Tuning a minibinder against the ATPase PacS

The binder covers a patch of the cation-transporting ATPase PacS from Moraxella where a helix meets neighbouring loops and the end of a strand. This surface mixes acidic side chains, amides and small hydrocarbon groups. Nothing here is measured: the structures are modelled, and each effect comes from comparing predicted interfaces.

The target sequence, possibly a single domain, is: MSVETLTLKVYGMTCEGCETSVINAVSELAGVQDVEVNRPLEQAVVTYDDEVLDKIQIINAVESAGFSTT

The 78-residue starting binder is: SIEKEFKEILDPGKAAIKAYKEKAAAGEATAEEKKEVLDFAMDNLNKLNKIIAKGGKKNPEIVKEYKSAQKDYEDIYS

Folding the sequences together gives this model.
Amino acid sequence: MSVETLTLKVYGMTCEGCETSVINAVSELAGVQDVEVNRPLEQAVVTYDDEVLDKIQIINAVESAGFSTT
Amino acid sequence: SIEKEFKEILDPGKAAIKAYKEKAAAGEATAEEKKEVLDFAMDNLNKLNKIIAKGGKKNPEIVKEYKSAQKDYEDIYS
Repeated sequence: MSVETLTLKVYGMTCEGCETSVINAVSELAGVQDVEVNRPLEQAVVTYDDEVLDKIQIINAVESAGFSTT
Repeated sequence: SIEKEFKEILDPGKAAIKAYKEKAAAGEATAEEKKEVLDFAMDNLNKLNKIIAKGGKKNPEIVKEYKSAQKDYEDIYS
């Protein structure tokens, strides 16, 4: 098992439910082991199995939920 | 089988990528076509994600093809 950590800047989290939305969107992907979202820091930290999932899929999940990333 | 299920999703995605790349190399691809192939390819990658997690991870050829599909998306996206 190869565990990687991705740190994303996440913009557009202007509501109390936005952290939950990001967590839910990322958690739907198989291979996600932990998601920490900090709205004041505009940050999501995702721990995942890189044999099952790639960062491009995580980035897309966040963007599809309605938030911008860098 | 896991392998058959994987190939049924992988193969149309690879065909779409190939068609887009040929059109782009000819200078004929539009921004909308780029978005359409990326959306289709990502949808396929997310389906493959579920198959890999169910047991495809144990097959090195499946893992290799999955990594290749991820790279194809990234190459177009960049």

The binder's second and third helices, and the loop between them, face the target. Every replacement is made in the binder and compared with the working design, the best so far, which is initially the starting sequence.

The first variant combines M42Q and Q70Y. Binder Met42 rests against target Ile56, Gln57 and Asn60, while binder Gln70 touches target Asp54 and hydrogen-bonds to Gln57. The pair is predicted to impair binding severely, and no reliable complex emerges. Making a greasy contact polar while exchanging an amide for a bulky ring may disturb the fit around the target helix.

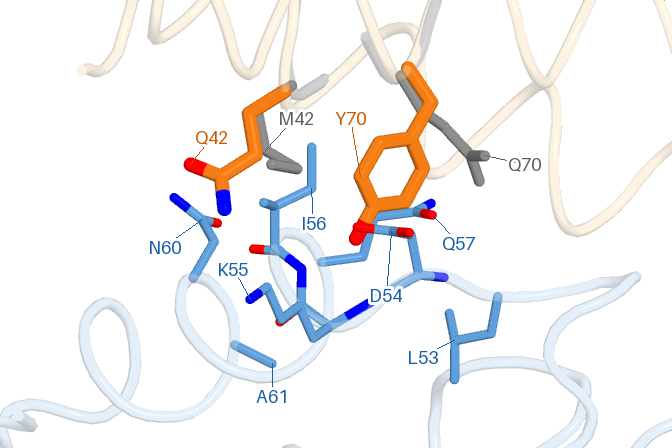
Q70Y and M42Q overlaid on the earlier pose near target Asp54, Ile56, Gln57 and Asn60, with old side chains gray, new ones orange and target residues blue. The close-ups each come from a single predicted structure, whose polar contacts are dashed; the text follows the consensus of the predictions, so the two can differ.

E22A changes a first-helix residue with no lasting target contact, and Q70F replaces the amide bonded to target Gln57. This variant is predicted to be harmful. Phe70 lies against target Asp54, Ile56 and Gln57 but cannot make the hydrogen bond, and binder Leu45 stops packing against Gln57. The added nonpolar contact apparently does not repay these losses.

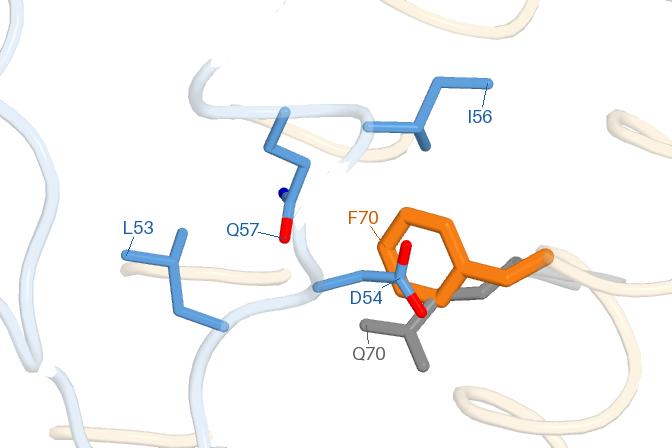
Q70F beside target Asp54, Ile56 and Gln57.

M42W enlarges the residue on the target helix, and K57N replaces a binder loop lysine that forms salt bridges with target Asp49 and Glu51. Together they are predicted to be very harmful, leaving the binder's position uncertain. Asparagine is short and uncharged, so it cannot sustain salt bridges, and tryptophan may be too broad for methionine's place.

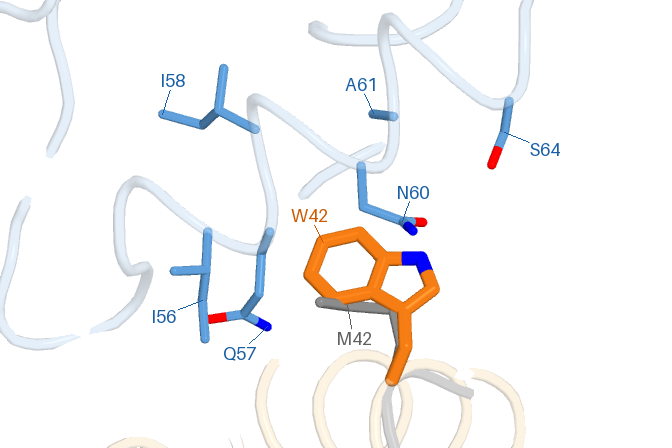
M42W overlaid on the earlier pose near target Ile56, Gln57 and Asn60.

M42F and Q70R revisit the methionine and glutamine that both meet target Gln57. A large impairment of binding is predicted, with no dependable docking. Although arginine could in principle pair with target Asp54, both new side chains may be too bulky here.

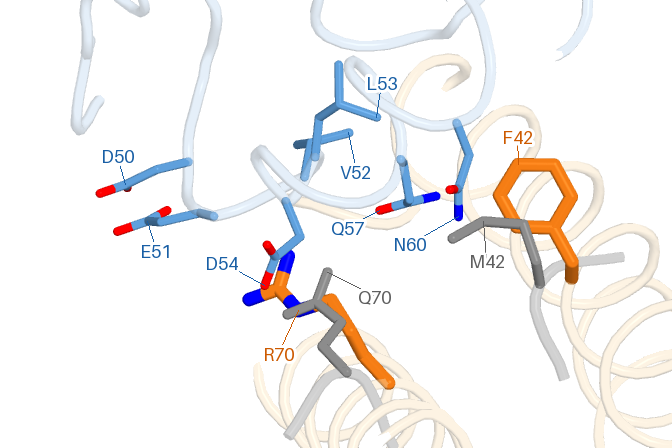
Q70R and M42F with target Glu51, Asp54, Gln57 and Asn60.

N49E and I52K address the target's loops. Binder Asn49 hydrogen-bonds to the backbone of target Ala30 and Val52, and binder Ile52 leans on that valine. The variant is predicted to impair binding greatly, and the model cannot place it with confidence. Charges set against backbone and hydrocarbon probably give up water without adequate compensation.

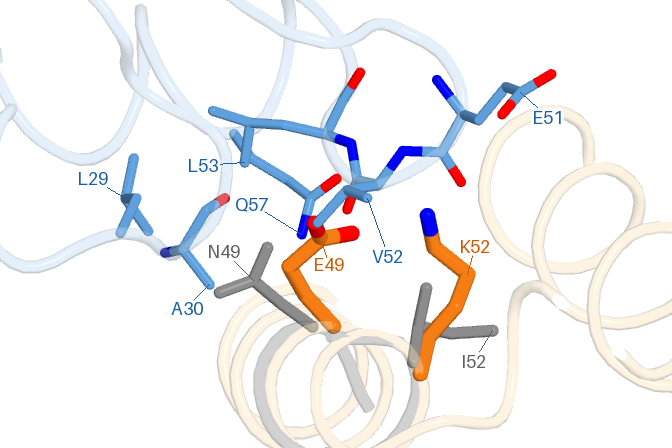
N49E and I52K overlaid on the earlier pose near target Ala30 and Val52.

L45N accompanies Q70Y. Like Gln70, binder Leu45 meets target Gln57, through both packing and a backbone hydrogen bond. The combination is predicted to be strongly harmful and yields no trustworthy arrangement. Asparagine offers less nonpolar surface than leucine, though the tyrosine could equally be responsible.

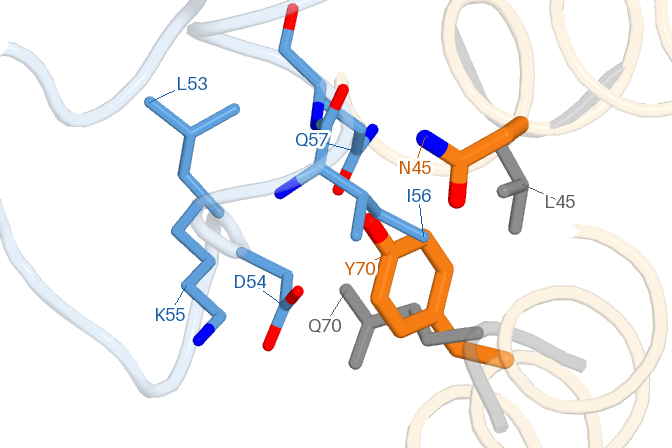
Q70Y and L45N overlaid on the earlier pose near target Asp54, Ile56 and Gln57.

L45R changes the same leucine beside target Gln57, and Y73H shrinks a binder ring resting on target Ile56. These replacements are predicted to impair binding substantially. Arg45 keeps its contacts with Gln57 and adds a salt bridge to target Asp54, and His73 still reaches Ile56. However, binder Gln70 loses its hydrogen bond to Gln57, and binder Lys50 loses its bond to the backbone of target Glu28. A new salt bridge seemingly can come at the expense of the surrounding fit.

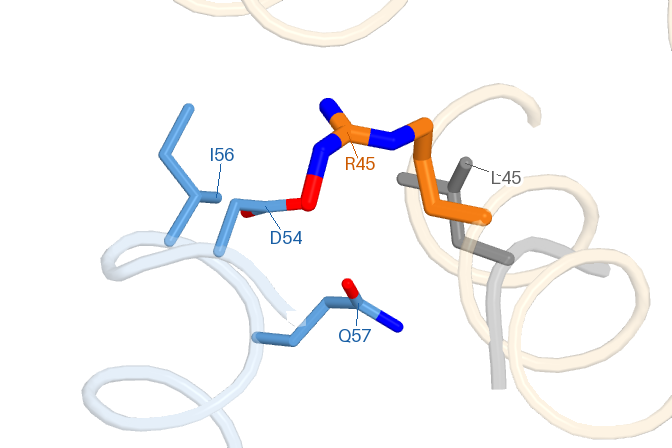
L45R with target Asp54, Ile56 and Gln57.

K57E reverses the charge facing target Asp49 and Glu51. Y66F removes the hydroxyl from a binder tyrosine that sits on target Val52 and hydrogen-bonds to its backbone and to Gln57. The pair is predicted to be highly harmful, with no settled binding mode. Glutamate should repel the target's acids, and phenylalanine cannot supply the hydroxyl's bonds.

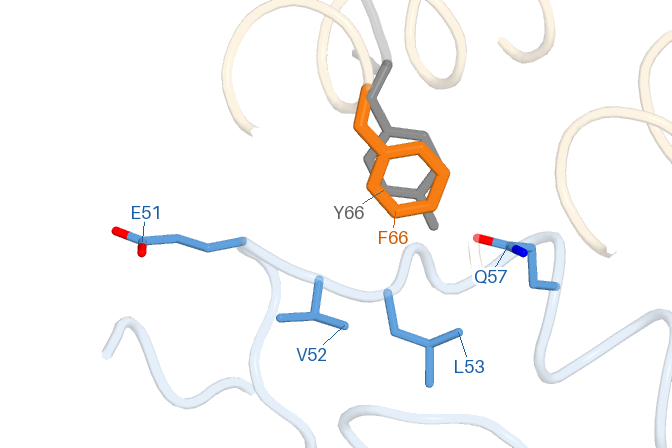
Y66F with target Glu51, Val52, Leu53 and Gln57.

N49H is paired with Y66F, altering two binder residues that bond to the backbone of target Val52. Binding is predicted to be badly impaired, and the docking is unreliable. The binder's Lys57 is intact this time, so the missing hydroxyl, crowding by histidine, or both are plausible causes.

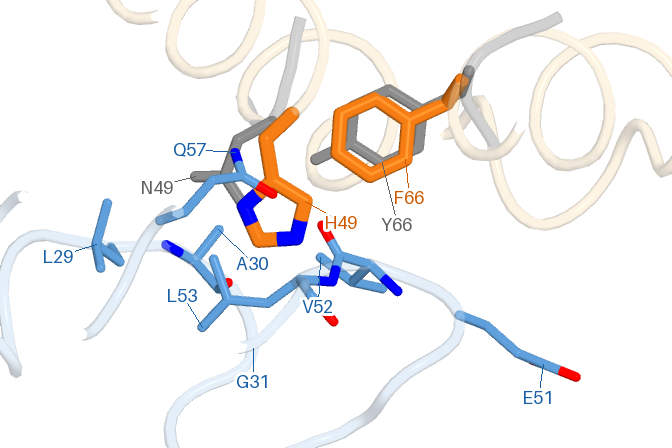
N49H and Y66F overlaid on the earlier pose near target Ala30, Val52 and Gln57.

Q70F, replacing the amide beside target Asp54 and Gln57, now comes with Y77K, at a tyrosine that only grazes target Glu63. The variant is predicted to be very harmful and gives no credible complex. Phe70 did less damage alongside E22A, so Tyr77 may matter more than its faint contact suggests.

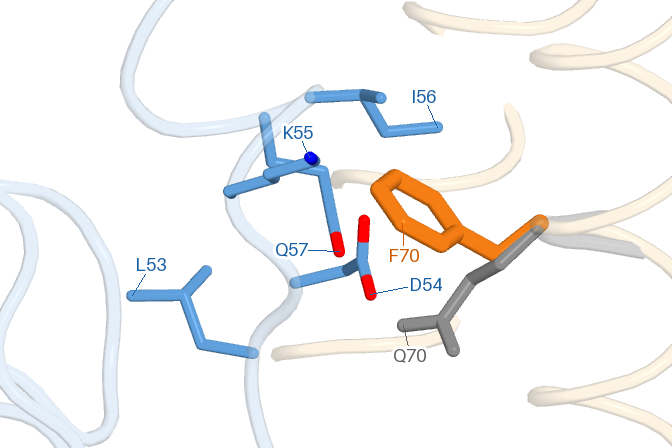
Q70F overlaid on the earlier pose near target Asp54, Ile56 and Gln57.

L45F and N49K enlarge the binder residues next to target Gln57 and Ala30, respectively. They are predicted to impair binding sharply, leaving the orientation unresolved. The second helix may sit too close to the target to accommodate a ring and a long charged chain.

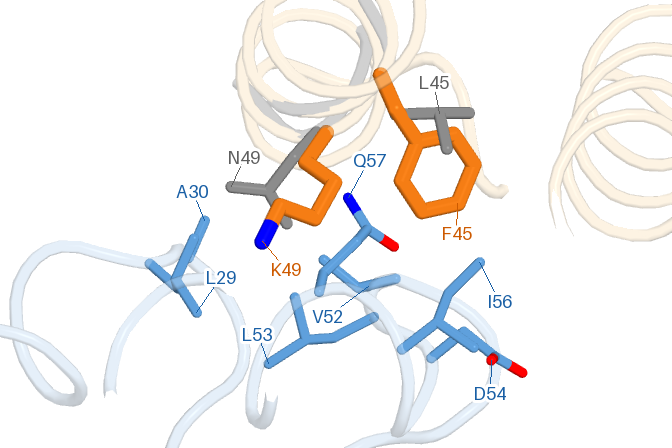
N49K and L45F overlaid on the earlier pose near target Ala30, Val52 and Gln57.

M42L and L45Y reshape the hydrophobic pair that meets the target helix around Gln57. The prediction is that they are severely harmful, and no convincing fit appears. Branched leucine may not follow the surface as methionine does, and tyrosine may crowd its neighbours.

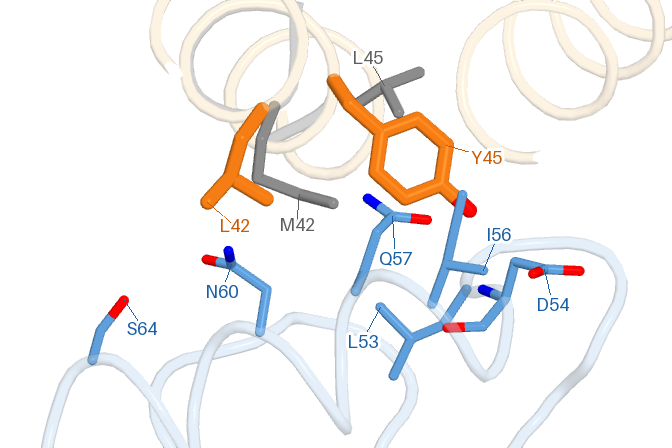
M42L and L45Y overlaid on the earlier pose near target Ile56, Gln57 and Asn60.

K50Y replaces the lysine bonded to the backbone of target Glu28, and I52Y the isoleucine against target Val52. This pair is predicted to impair binding heavily, without a well-defined complex. The rings may be too large to lie against these loops.

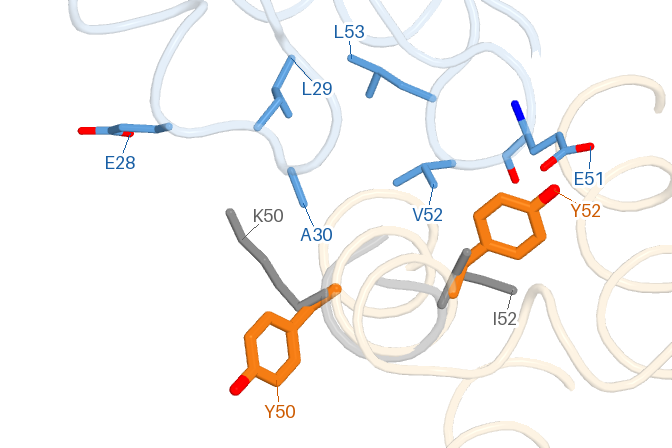
I52Y and K50Y overlaid on the earlier pose near target Glu28, Ala30 and Val52.

N49A removes the amide bonded to the backbone of target Ala30 and Val52, and E74L replaces a glutamate lying on target Ile56. The variant is predicted to improve binding and becomes the working design. Ala49 only brushes the loops, while Leu74 contacts target Asp54, Ile56 and Gln57. Binder Asn46 gains contacts along target Glu28 to Ala30, although Met42 leaves Ile56 and Leu45 leaves Gln57. Alanine may let the helix resettle, and leucine should suit Ile56 better than an acid does, but their contributions cannot be separated.

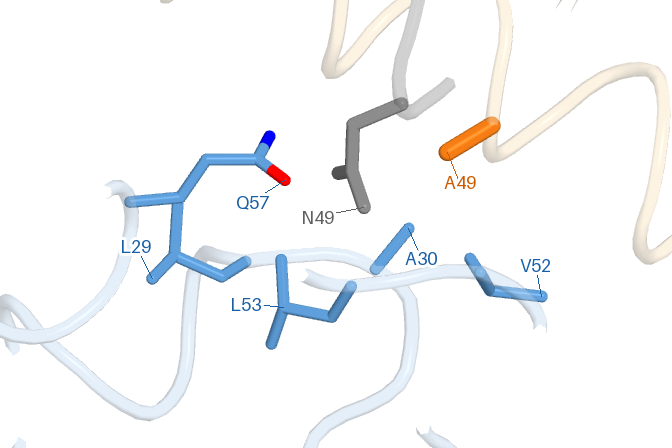
N49A with target Leu29, Ala30 and Val52.

L10N and K54R, in the binder's first and second helices, replace residues with no persistent target contact. They are predicted to be helpful, and both join the working design. Neither new side chain engages the target. Elsewhere, binder Met42 regains Ile56, Lys50 meets Ala30, and Asn46 bonds to Gln57 instead of the loop backbone, while Gln70 loses a bond to the backbone of target Val52. These shifts do not clearly explain the gain.

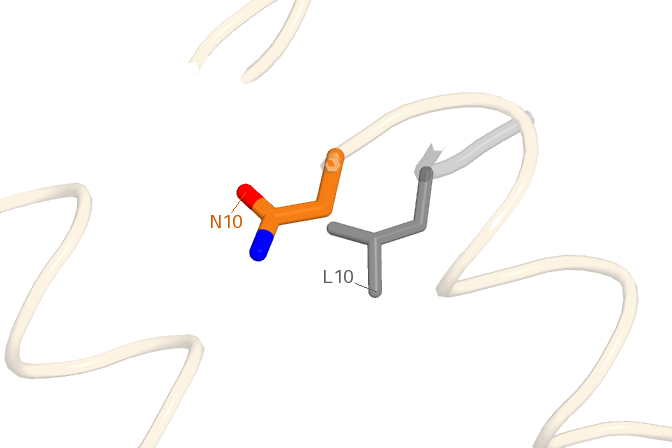
L10N, with no target residue near enough to be drawn.

Y66H replaces the tyrosine bonded to target Gln57 and the Val52 backbone, and L74S the leucine now resting on target Ile56. The pair is predicted to impair binding greatly. His66 still touches Val52 but makes neither hydrogen bond, and Ser74 remains against Ile56. Binder Met42 loses Ile56 and Asn60, and Asn46 loses its bond to Gln57. Histidine is probably too short to stand in for tyrosine, and serine offers little hydrophobic cover.

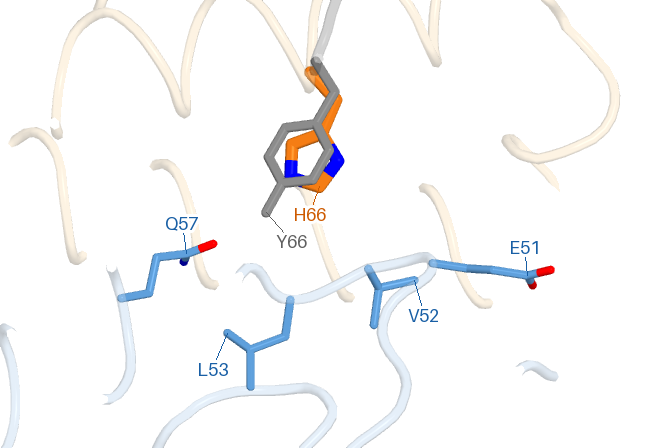
Y66H with target Glu51, Val52, Leu53 and Gln57.

The best design carries L10N, N49A, K54R and E74L. It has a confidently modelled interface and is predicted to bind better than the start.

Its sequence is: SIEKEFKEINDPGKAAIKAYKEKAAAGEATAEEKKEVLDFAMDNLNKLAKIIARGGKKNPEIVKEYKSAQKDYLDIYS

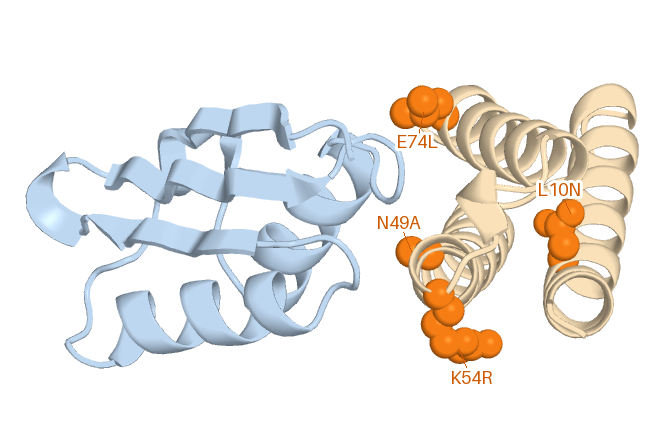
The final complex, with the target pale blue, the binder pale orange and the changed side chains as orange spheres.

Since every variant changes two residues, preferences at single positions remain inferences. The predictions favor surrounding target Gln57 with hydrogen-bonding groups from binder Asn46, Tyr66 and Gln70, supported by packing from Met42 and Leu45. Target Ile56 is best served by nonpolar surfaces from Met42, Tyr73, Leu74 and Tyr77. Target Val52 takes packing from binder Ile52, Ala53 and Tyr66, whose hydroxyl also reaches its backbone, and target Asp49 and Glu51 call for a positive charge at binder position 57. A small residue is favored at binder position 49. The changes to avoid, on these predictions, are rings at binder positions 42, 45, 52 and 70, larger or charged side chains at 49, and loss of the Tyr66 hydroxyl or the Lys57 charge.